Editing a minibinder against malonyl-[acyl-carrier protein] O-methyltransferase

The starting design was a 90-residue minibinder that laid its beta sheet against a helix near the N-terminus of its target, malonyl-[acyl-carrier protein] O-methyltransferase. All structures and outcomes described here were computed, and none was tested experimentally.

Target sequence: MKENKYDDDVFFKKYSEMNRSRQGLAGAGEWSELQKLLPDFKDKRVLDLGCGYGWHCLYAAEHGAASVMGVDISEKMLNTAREKNSHERICYRQCAMEDLDFAENSFDVVLSSLAFHYIQDFSALAEKISRFTAPGGDFIFSVEHPVFTAYGTQDWYYDDAGEILHFPVDNYYYEGKRKAVFLGEEVTKYHRTLTTYLDTLLRNGFELQHIVEPQPPAEMLDLSGMKDEMRRPMMLLVSAKRNKLPMC

Starting binder sequence: MEIRVIDIEEFLELPSDIYRVLDFDHEALVLKDEEGDVYIVDPLKNPEVYKEVRRGLRHVEKKGEPLEVNLEGRRFILYREGKKFYLERI

Here is the predicted structure of the unmutated complex.
Amino acid sequence: MKENKYDDDVFFKKYSEMNRSRQGLAGAGEWSELQKLLPDFKDKRVLDLGCGYGWHCLYAAEHGAASVMGVDISEKMLNTAREKNSHERICYRQCAMEDLDFAENSFDVVLSSLAFHYIQDFSALAEKISRFTAPGGDFIFSVEHPVFTAYGTQDWYYDDAGEILHFPVDNYYYEGKRKAVFLGEEVTKYHRTLTTYLDTLLRNGFELQHIVEPQPPAEMLDLSGMKDEMRRPMMLLVSAKRNKLPMC
Amino acid sequence: MEIRVIDIEEFLELPSDIYRVLDFDHEALVLKDEEGDVYIVDPLKNPEVYKEVRRGLRHVEKKGEPLEVNLEGRRFILYREGKKFYLERI
């Protein structure tokens, strides 16, 4: 489901550099906001859905998780994760999220970073995640925002001179497949409403704890393109807690 | 293949004339020269360069036509060959 635009070594180095830049610019990226929502990992059983190169898996293991299961459909990315982001408490498994069959209440924390907009049936997946998550456990994820996915191009509307006019939002209630092209490459994602993301959780035995729409810090607004990021959200972050009462 | 992280000023002083554009966003313009070396160029502190590259890449992607851009006084042409995008010093 995840797509790599270029060589894994290049992507890995770019991502590492972005983390260093974000550390110096405090709170600009998805990871810095997601970290604020994470629970204490000490002695927790952690599941990371769409773990990619395993950065969140390594973070959880280094912060005291009892076990970490990282799942991704890309064996290529998992091979890099096993090489570069290994830890004795991490297990990496190649599997599509839709095909997961873990036992009920197997995890105390379920994470997913920027993965669910590749998943066609979020409701079916959320039902599974509810069963996998122990009562009182945490489910924390980030996804591309419904405002960002709705139109499909994920691009601004420009005037003839190439200046940004506004970001289009259209077809919002028509959930489903979207296709965008960037530098000649086609990317397929699934659009769904804010209601679908949030109400699905409520209907599957979760309580919402926090909802975050990340924005650039004020000190970054004079940097290239950062003022434009104030004009629409790109990402939605959700922190939820599994109800302590069983659904049955 | 070497992968280097550089700023705009360092990029403008590189000896190669032709680069394939691999990626572009707020934090990186990712370029590959003809020798296979990759440069992760940080445009973050150069808003006018960022805007010129964004404008040029969008033009080339949507219209397919080459476009001359000016990056800190240096002349380049952005163009595509199929799905591949290039930045060439002129």

On the sheet, binder Ile3, Ala28, Val38 and Ile40 covered the target helix around Val10, Lys13 and Lys14, while binder Asp23 and Asp25 formed salt bridges with Lys14. The backbone of binder loop 43–46 hydrogen bonded to target Ser224, and the binder's second helix reached target Tyr158, Leu183 and Asp228. This design served as the current lead until another bettered it. Throughout, edited residues belong to the binder, and the partners they touched belong to the target.

Design 1 made Ala28→Tyr + Val38→Ile on the sheet, where the alanine had rested on target Lys14 and the valine on Val10. Predicted affinity was far lower, and no reliable pose emerged. A tyrosine ring may have been too large for the space against the helix, although the two edits could not be separated.

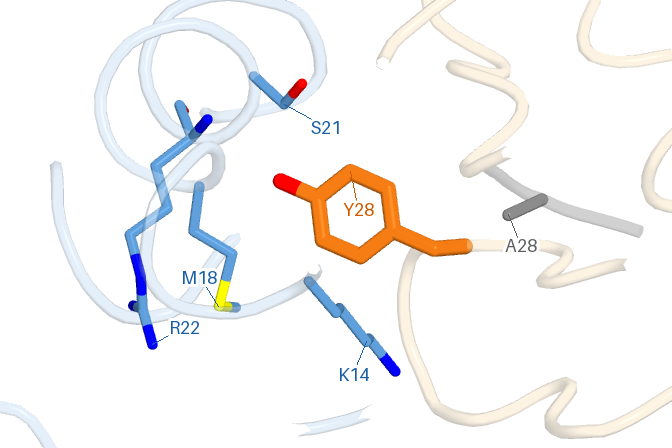
Binder Ala28→Tyr, with the old side chain in gray, the new one in orange, and target Lys14, Met18 and Arg22 in blue. These views use one predicted model apiece and draw its polar contacts as dashes; the text counts only contacts that most of the models share.

Design 2 carried Asn46→Asp + Phe85→Tyr. The loop asparagine had bonded to target Ser224 through its backbone, and the strand phenylalanine had touched Leu183. The design came out far behind in the prediction, with no trustworthy placement. A charge near Ser224 or a hydroxyl beside the nonpolar leucine might have been costly to bury.

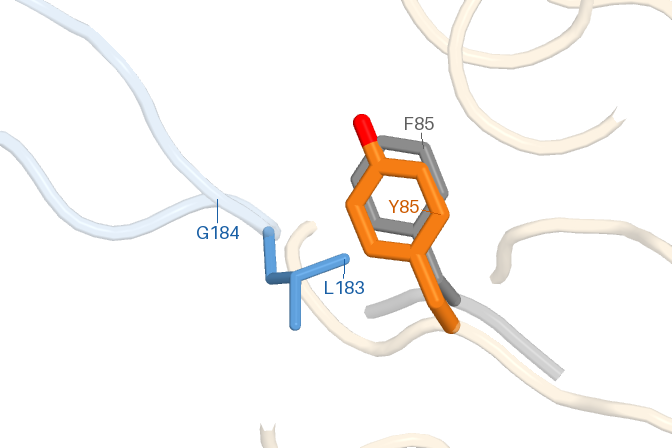
Binder Phe85→Tyr beside target Leu183 and Gly184.

In design 3, Ile3→Val + Lys83→Tyr changed a strand residue nestled among target Asp9, Val10 and Lys13, and a loop residue that only grazed Leu183 to Glu185. Predicted binding was greatly reduced, and the pose was uncertain. Valine is one carbon shorter and perhaps left a gap against the helix.

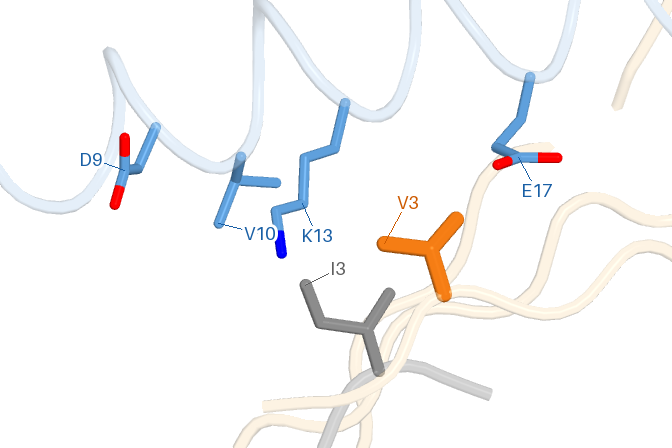
Binder Ile3→Val with target Asp9, Val10 and Lys13.

Design 4 introduced Leu22→Val + Arg55→His. The strand leucine had leaned on target Tyr6, while the helix arginine scarcely reached Ala161. The modelled interaction got much weaker. Losing contact with the tyrosine ring was one possible cause, but there was no dependable pose to confirm it.

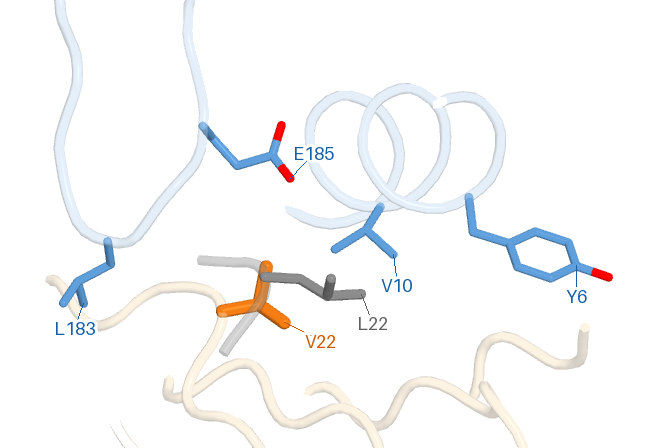
Binder Leu22→Val near target Tyr6, Val10 and Leu183.

Design 5 altered the second helix with Tyr50→Lys + Arg58→Met. The tyrosine had covered target Ser224 and Gly225, and the arginine had lain against Tyr158. This was expected to be a much weaker binder, and it found no convincing position. A flexible lysine probably substituted poorly for a flat ring over the target's backbone.

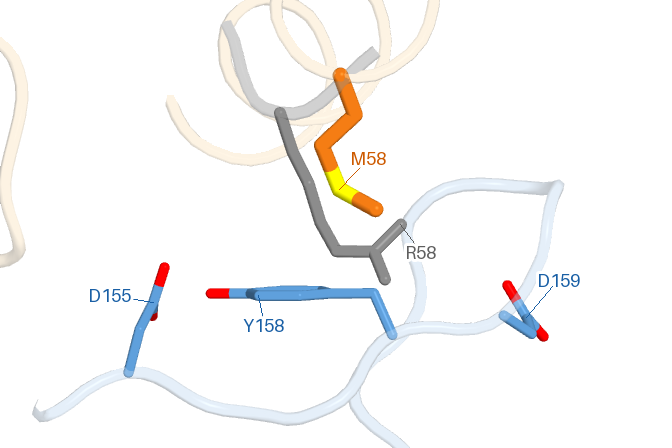
Binder Arg58→Met near target Asp155, Tyr158 and Asp159.

Design 6 combined Pro43→Ile + Glu61→Gln. The loop proline's backbone had bonded to target Ser224, while the helix glutamate had touched Val181 and Phe182 and bonded to the backbone of Leu183. Predicted affinity was far higher, and both edits passed into the current lead. Ile43 kept the Ser224 bond, and Gln61 bonded to the backbones of both Val181 and Leu183. Binder Met1 took over from Asp23 at target Tyr6, and binder Val21 and Val30 met Leu183 and Lys14, respectively. A neutral amide can both donate and accept hydrogen bonds, which plausibly suited exposed backbone, though either edit could have driven the gain.

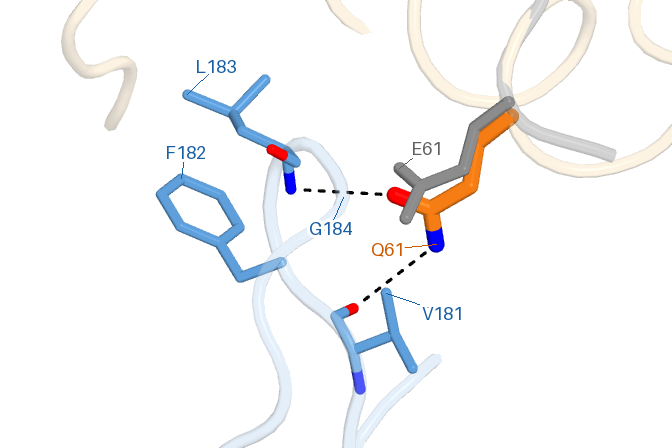
Binder Glu61→Gln alongside target Val181, Phe182 and Leu183.

Design 7 applied Ile43→Leu + Leu44→Pro to the loop. Both old residues had bonded to target Ser224 through their backbones, and Leu44 had also touched Leu223. Predicted binding was sharply reduced. Leu43 only brushed Ser224, and Pro44 lay against Leu25 without the old bonds. Proline lacks an amide hydrogen and restricts backbone shape, so it likely disrupted the pairing.

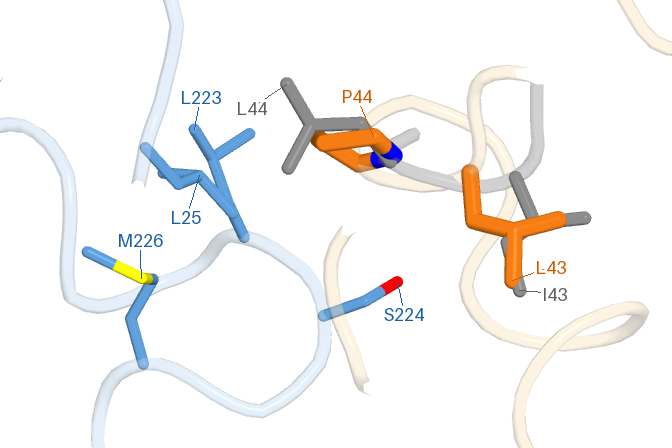
Binder Ile43→Leu + Leu44→Pro with target Leu25, Leu223 and Ser224.

In design 8, Met1→Phe + Tyr50→Asn replaced the terminal residue on target Tyr6 and the ring over Ser224 and Gly225. It came out behind in the prediction. Phe1 still met Tyr6, but Asn50 reached only Ser224. The lost coverage may have outweighed the bonds that binder His26 gained to Ser224 and Glu229.

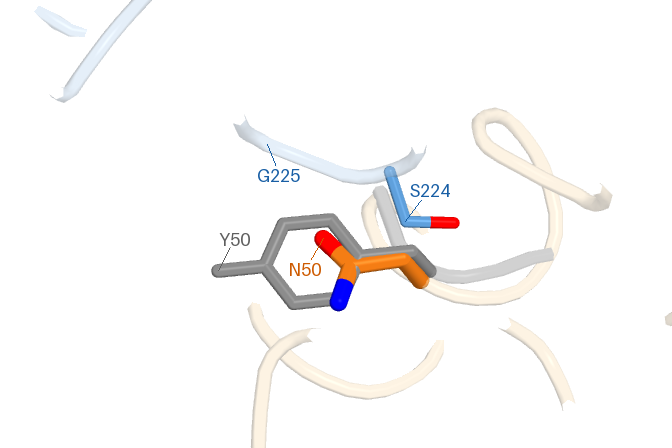
Binder Tyr50→Asn beside target Ser224 and Gly225.

Design 9 made Ala28→Gly + Asp42→Glu at strand positions that had touched target Lys14 and Met18, respectively. The modelled interaction got weaker. Gly28 had no lasting contact, and Glu42 exchanged Met18 for a salt bridge with Arg22. The new charge pair apparently did not repay the lost packing, and glycine may also have loosened the strand.

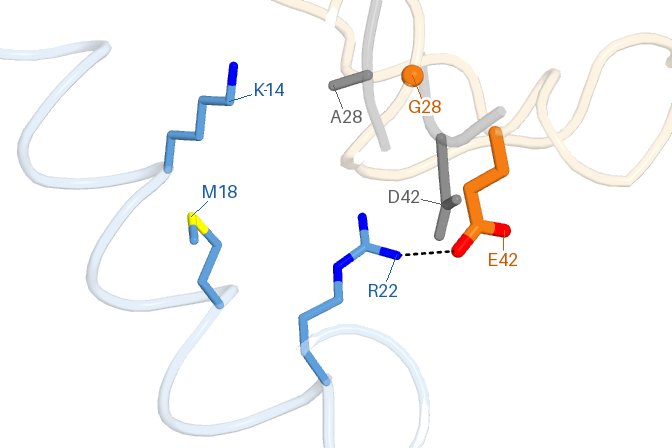
Binder Ala28→Gly + Asp42→Glu with target Lys14, Met18 and Arg22.

Design 10 carried Ala28→Leu + Ile40→Glu. Both old side chains had touched target Lys14, with the isoleucine also spanning Lys13 and Met18. Predicted affinity was lower. The binder shifted, neither new residue held a steady contact, and binder Ile3 left Asp9 and Val10. Glutamate might seem a natural partner for lysines, but this spot probably needed nonpolar packing on their carbon chains, and leucine may have crowded it.

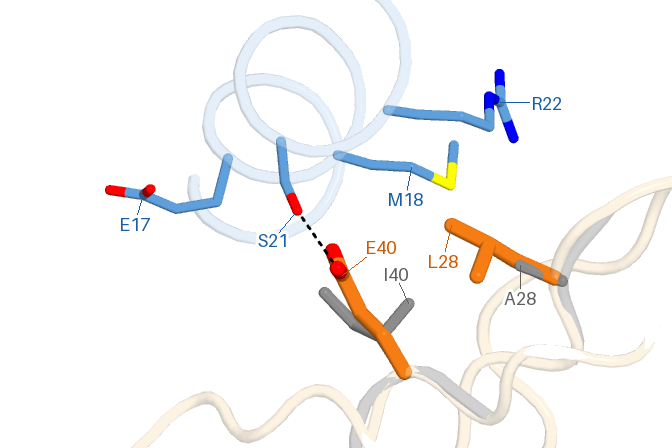
Binder Ala28→Leu + Ile40→Glu, with the two binders overlaid, near target Glu17, Met18 and Arg22.

Design 11 introduced Asp23→Tyr + Lys83→Arg. The strand aspartate had touched target Phe11 and paired with Lys14, whereas the lysine had hardly engaged Leu183 to Glu185. A much weaker binder was expected. In a shifted pose, Tyr23 met Ser16 and Arg83 formed a salt bridge with Glu185, while binder Met1 and Ile3 lost contacts. Removing the charge that held Lys14 may have let the sheet slide.

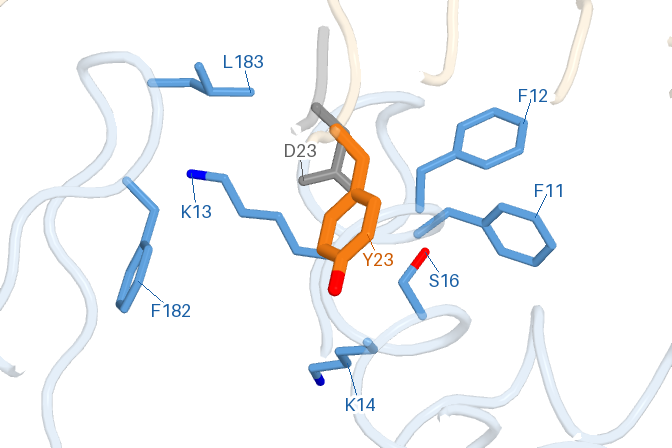
Binder Asp23→Tyr with target Phe11, Lys14 and Ser16.

With Ile3→Arg + Val5→Lys, design 12 changed the first strand, where Ile3 had contacted target Asp9, Val10 and Lys13, and Val5 had touched Glu17. Predicted binding was reduced. The binder moved, leaving Arg3 on Tyr15 and Lys5 without a stable partner, and both salt bridges to target Lys14 disappeared. Despite the nearby acidic residues, this strand seemed better served by nonpolar side chains.

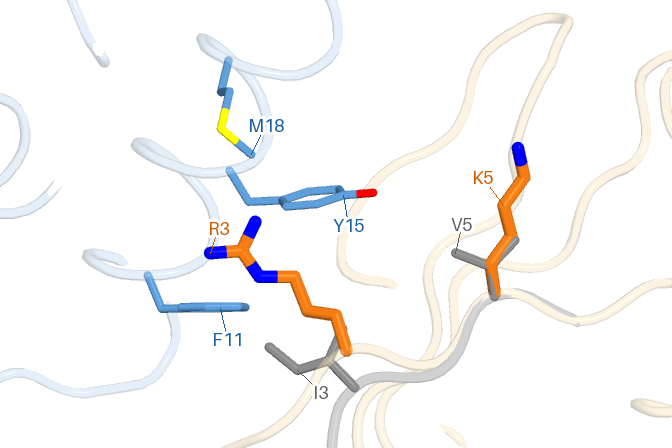
Binder Ile3→Arg + Val5→Lys, with the two binders overlaid, near target Phe11, Tyr15 and Met18.

Design 13 combined Phe24→Ala + Val38→Thr on the sheet. The phenylalanine had only skimmed target Phe182 and Leu183, and the valine had sat on Val10. The design fell far behind in the prediction. Ala24 still grazed Phe182 and Thr38 still met Val10, so local contacts explained little. Elsewhere, binder Ile43 lost its Ser224 bond and binder His26 left Met226, suggesting a wider disturbance.

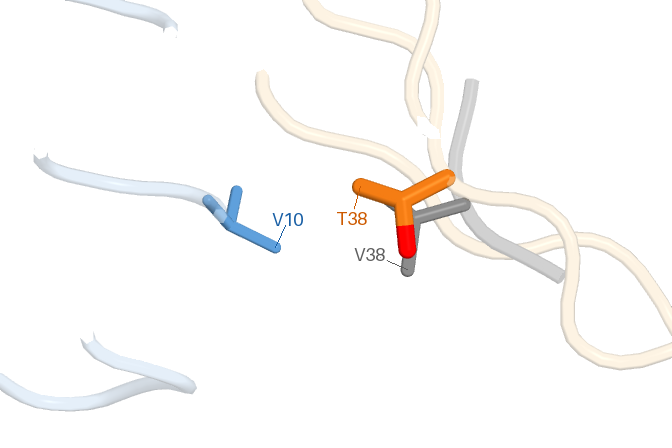
Binder Val38→Thr beside target Val10.

Design 14 made Glu27→Gly + Arg58→His, replacing a loop residue on target Met18 and the helix residue on Tyr158. Predicted binding was improved, and this became the current lead. The Gly27 backbone bonded to Arg22, while His58 kept Tyr158 and added a hydrogen bond to Asp155. Binder His26 gained bonds to Ser224 and Glu229, although Gln61 lost its bond to Leu183. Glycine may have let the loop settle, and histidine offered a ring with polar atoms, but their separate contributions were unknown.

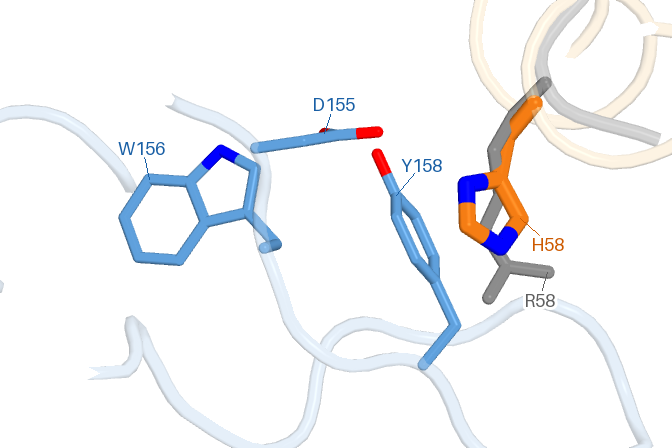
Binder Arg58→His with target Asp155, Trp156 and Tyr158.

Design 15 carried Val38→Leu + Leu44→Phe. The valine had touched target Val10, and the leucine had lain among Arg22, Leu25 and Leu223 while its backbone held Ser224. Predicted binding was essentially unchanged, so the current lead stayed. Both new residues kept those contacts, and Phe44 added Met226, while binder Ile40 lost Met18. Larger nonpolar groups seemed tolerable here with the backbone bonds intact.

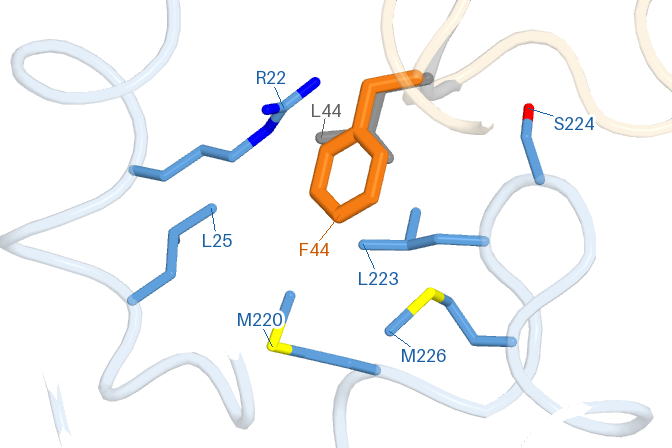
Binder Leu44→Phe among target Arg22, Leu25, Leu223 and Met226.

In design 16, Asp42→Ser + Pro47→Leu replaced an aspartate that by now both touched target Met18 and paired with Arg22, and a helix proline at the fringe of Asp222 to Ser224. The modelled interaction got weaker. Leu47 reached Ser224, but Ser42 had no persistent contact, and binder Asn46 lost its Ser224 bond. Giving up the salt bridge and disturbing the loop were both plausible costs.

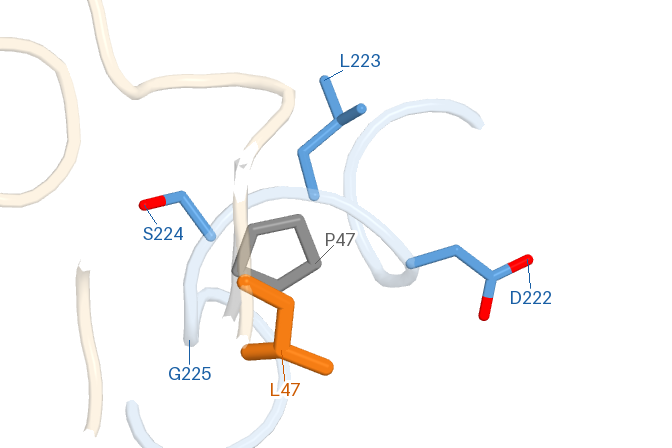
Binder Pro47→Leu near target Asp222, Leu223 and Ser224.

Design 17 introduced Tyr50→Ile + His58→Phe. The tyrosine had covered target Ser224 and Gly225, and the histidine had engaged Asp155 and Tyr158. Predicted affinity was far lower, with no credible pose to inspect. Phenylalanine cannot make histidine's hydrogen bond and isoleucine lacks tyrosine's flat face, so either might have been responsible.

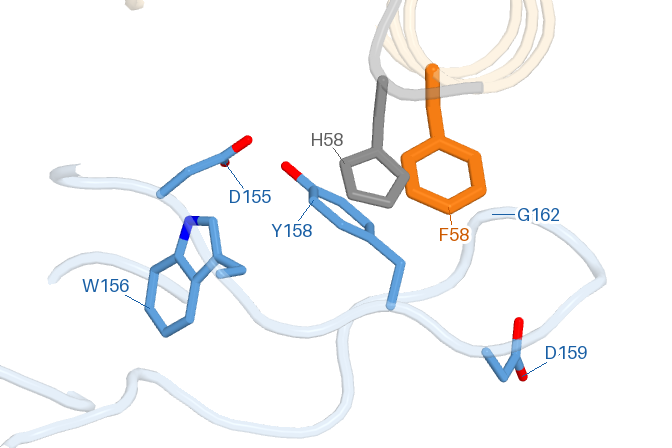
Binder His58→Phe with target Asp155, Trp156 and Tyr158.

The best overall was design 14, which carried Glu27→Gly + Pro43→Ile + Arg58→His + Glu61→Gln. It came out far ahead of the start in the prediction, with a confidently modelled interface.

Final binder sequence: MEIRVIDIEEFLELPSDIYRVLDFDHGALVLKDEEGDVYIVDILKNPEVYKEVRRGLHHVQKKGEPLEVNLEGRRFILYREGKKFYLERI

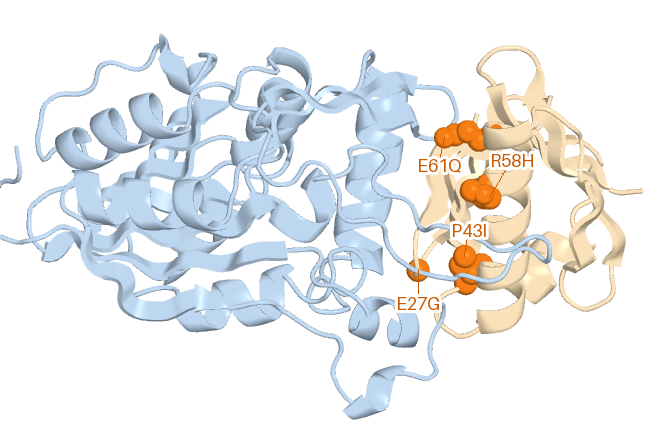
The whole final complex, with the target in pale blue, the binder in pale orange, and side chains that differ from the start as orange spheres.

Because edits came in pairs, the lessons for single positions remained inferences. Against the target's N-terminal helix, the predictions favored a close-fitting nonpolar patch of binder Ile3, Ala28, Val38 and Ile40, bordered by binder Asp23 and Asp25 for target Lys14 and binder Asp42 for target Arg22. Around target Ser224, they favored a binder loop with its backbone bonds intact, isoleucine at 43, leucine or phenylalanine at 44, and Tyr50 alongside. They also favored glycine at binder position 27, and hydrogen-bonding side chains on the binder helix: histidine at 58 for target Asp155 and Tyr158, and glutamine at 61 for the target backbone at Val181. They disfavored designs that put charges into the nonpolar patch, resized Ala28, replaced Asp23, Asp42 or Tyr50, or placed proline at 44.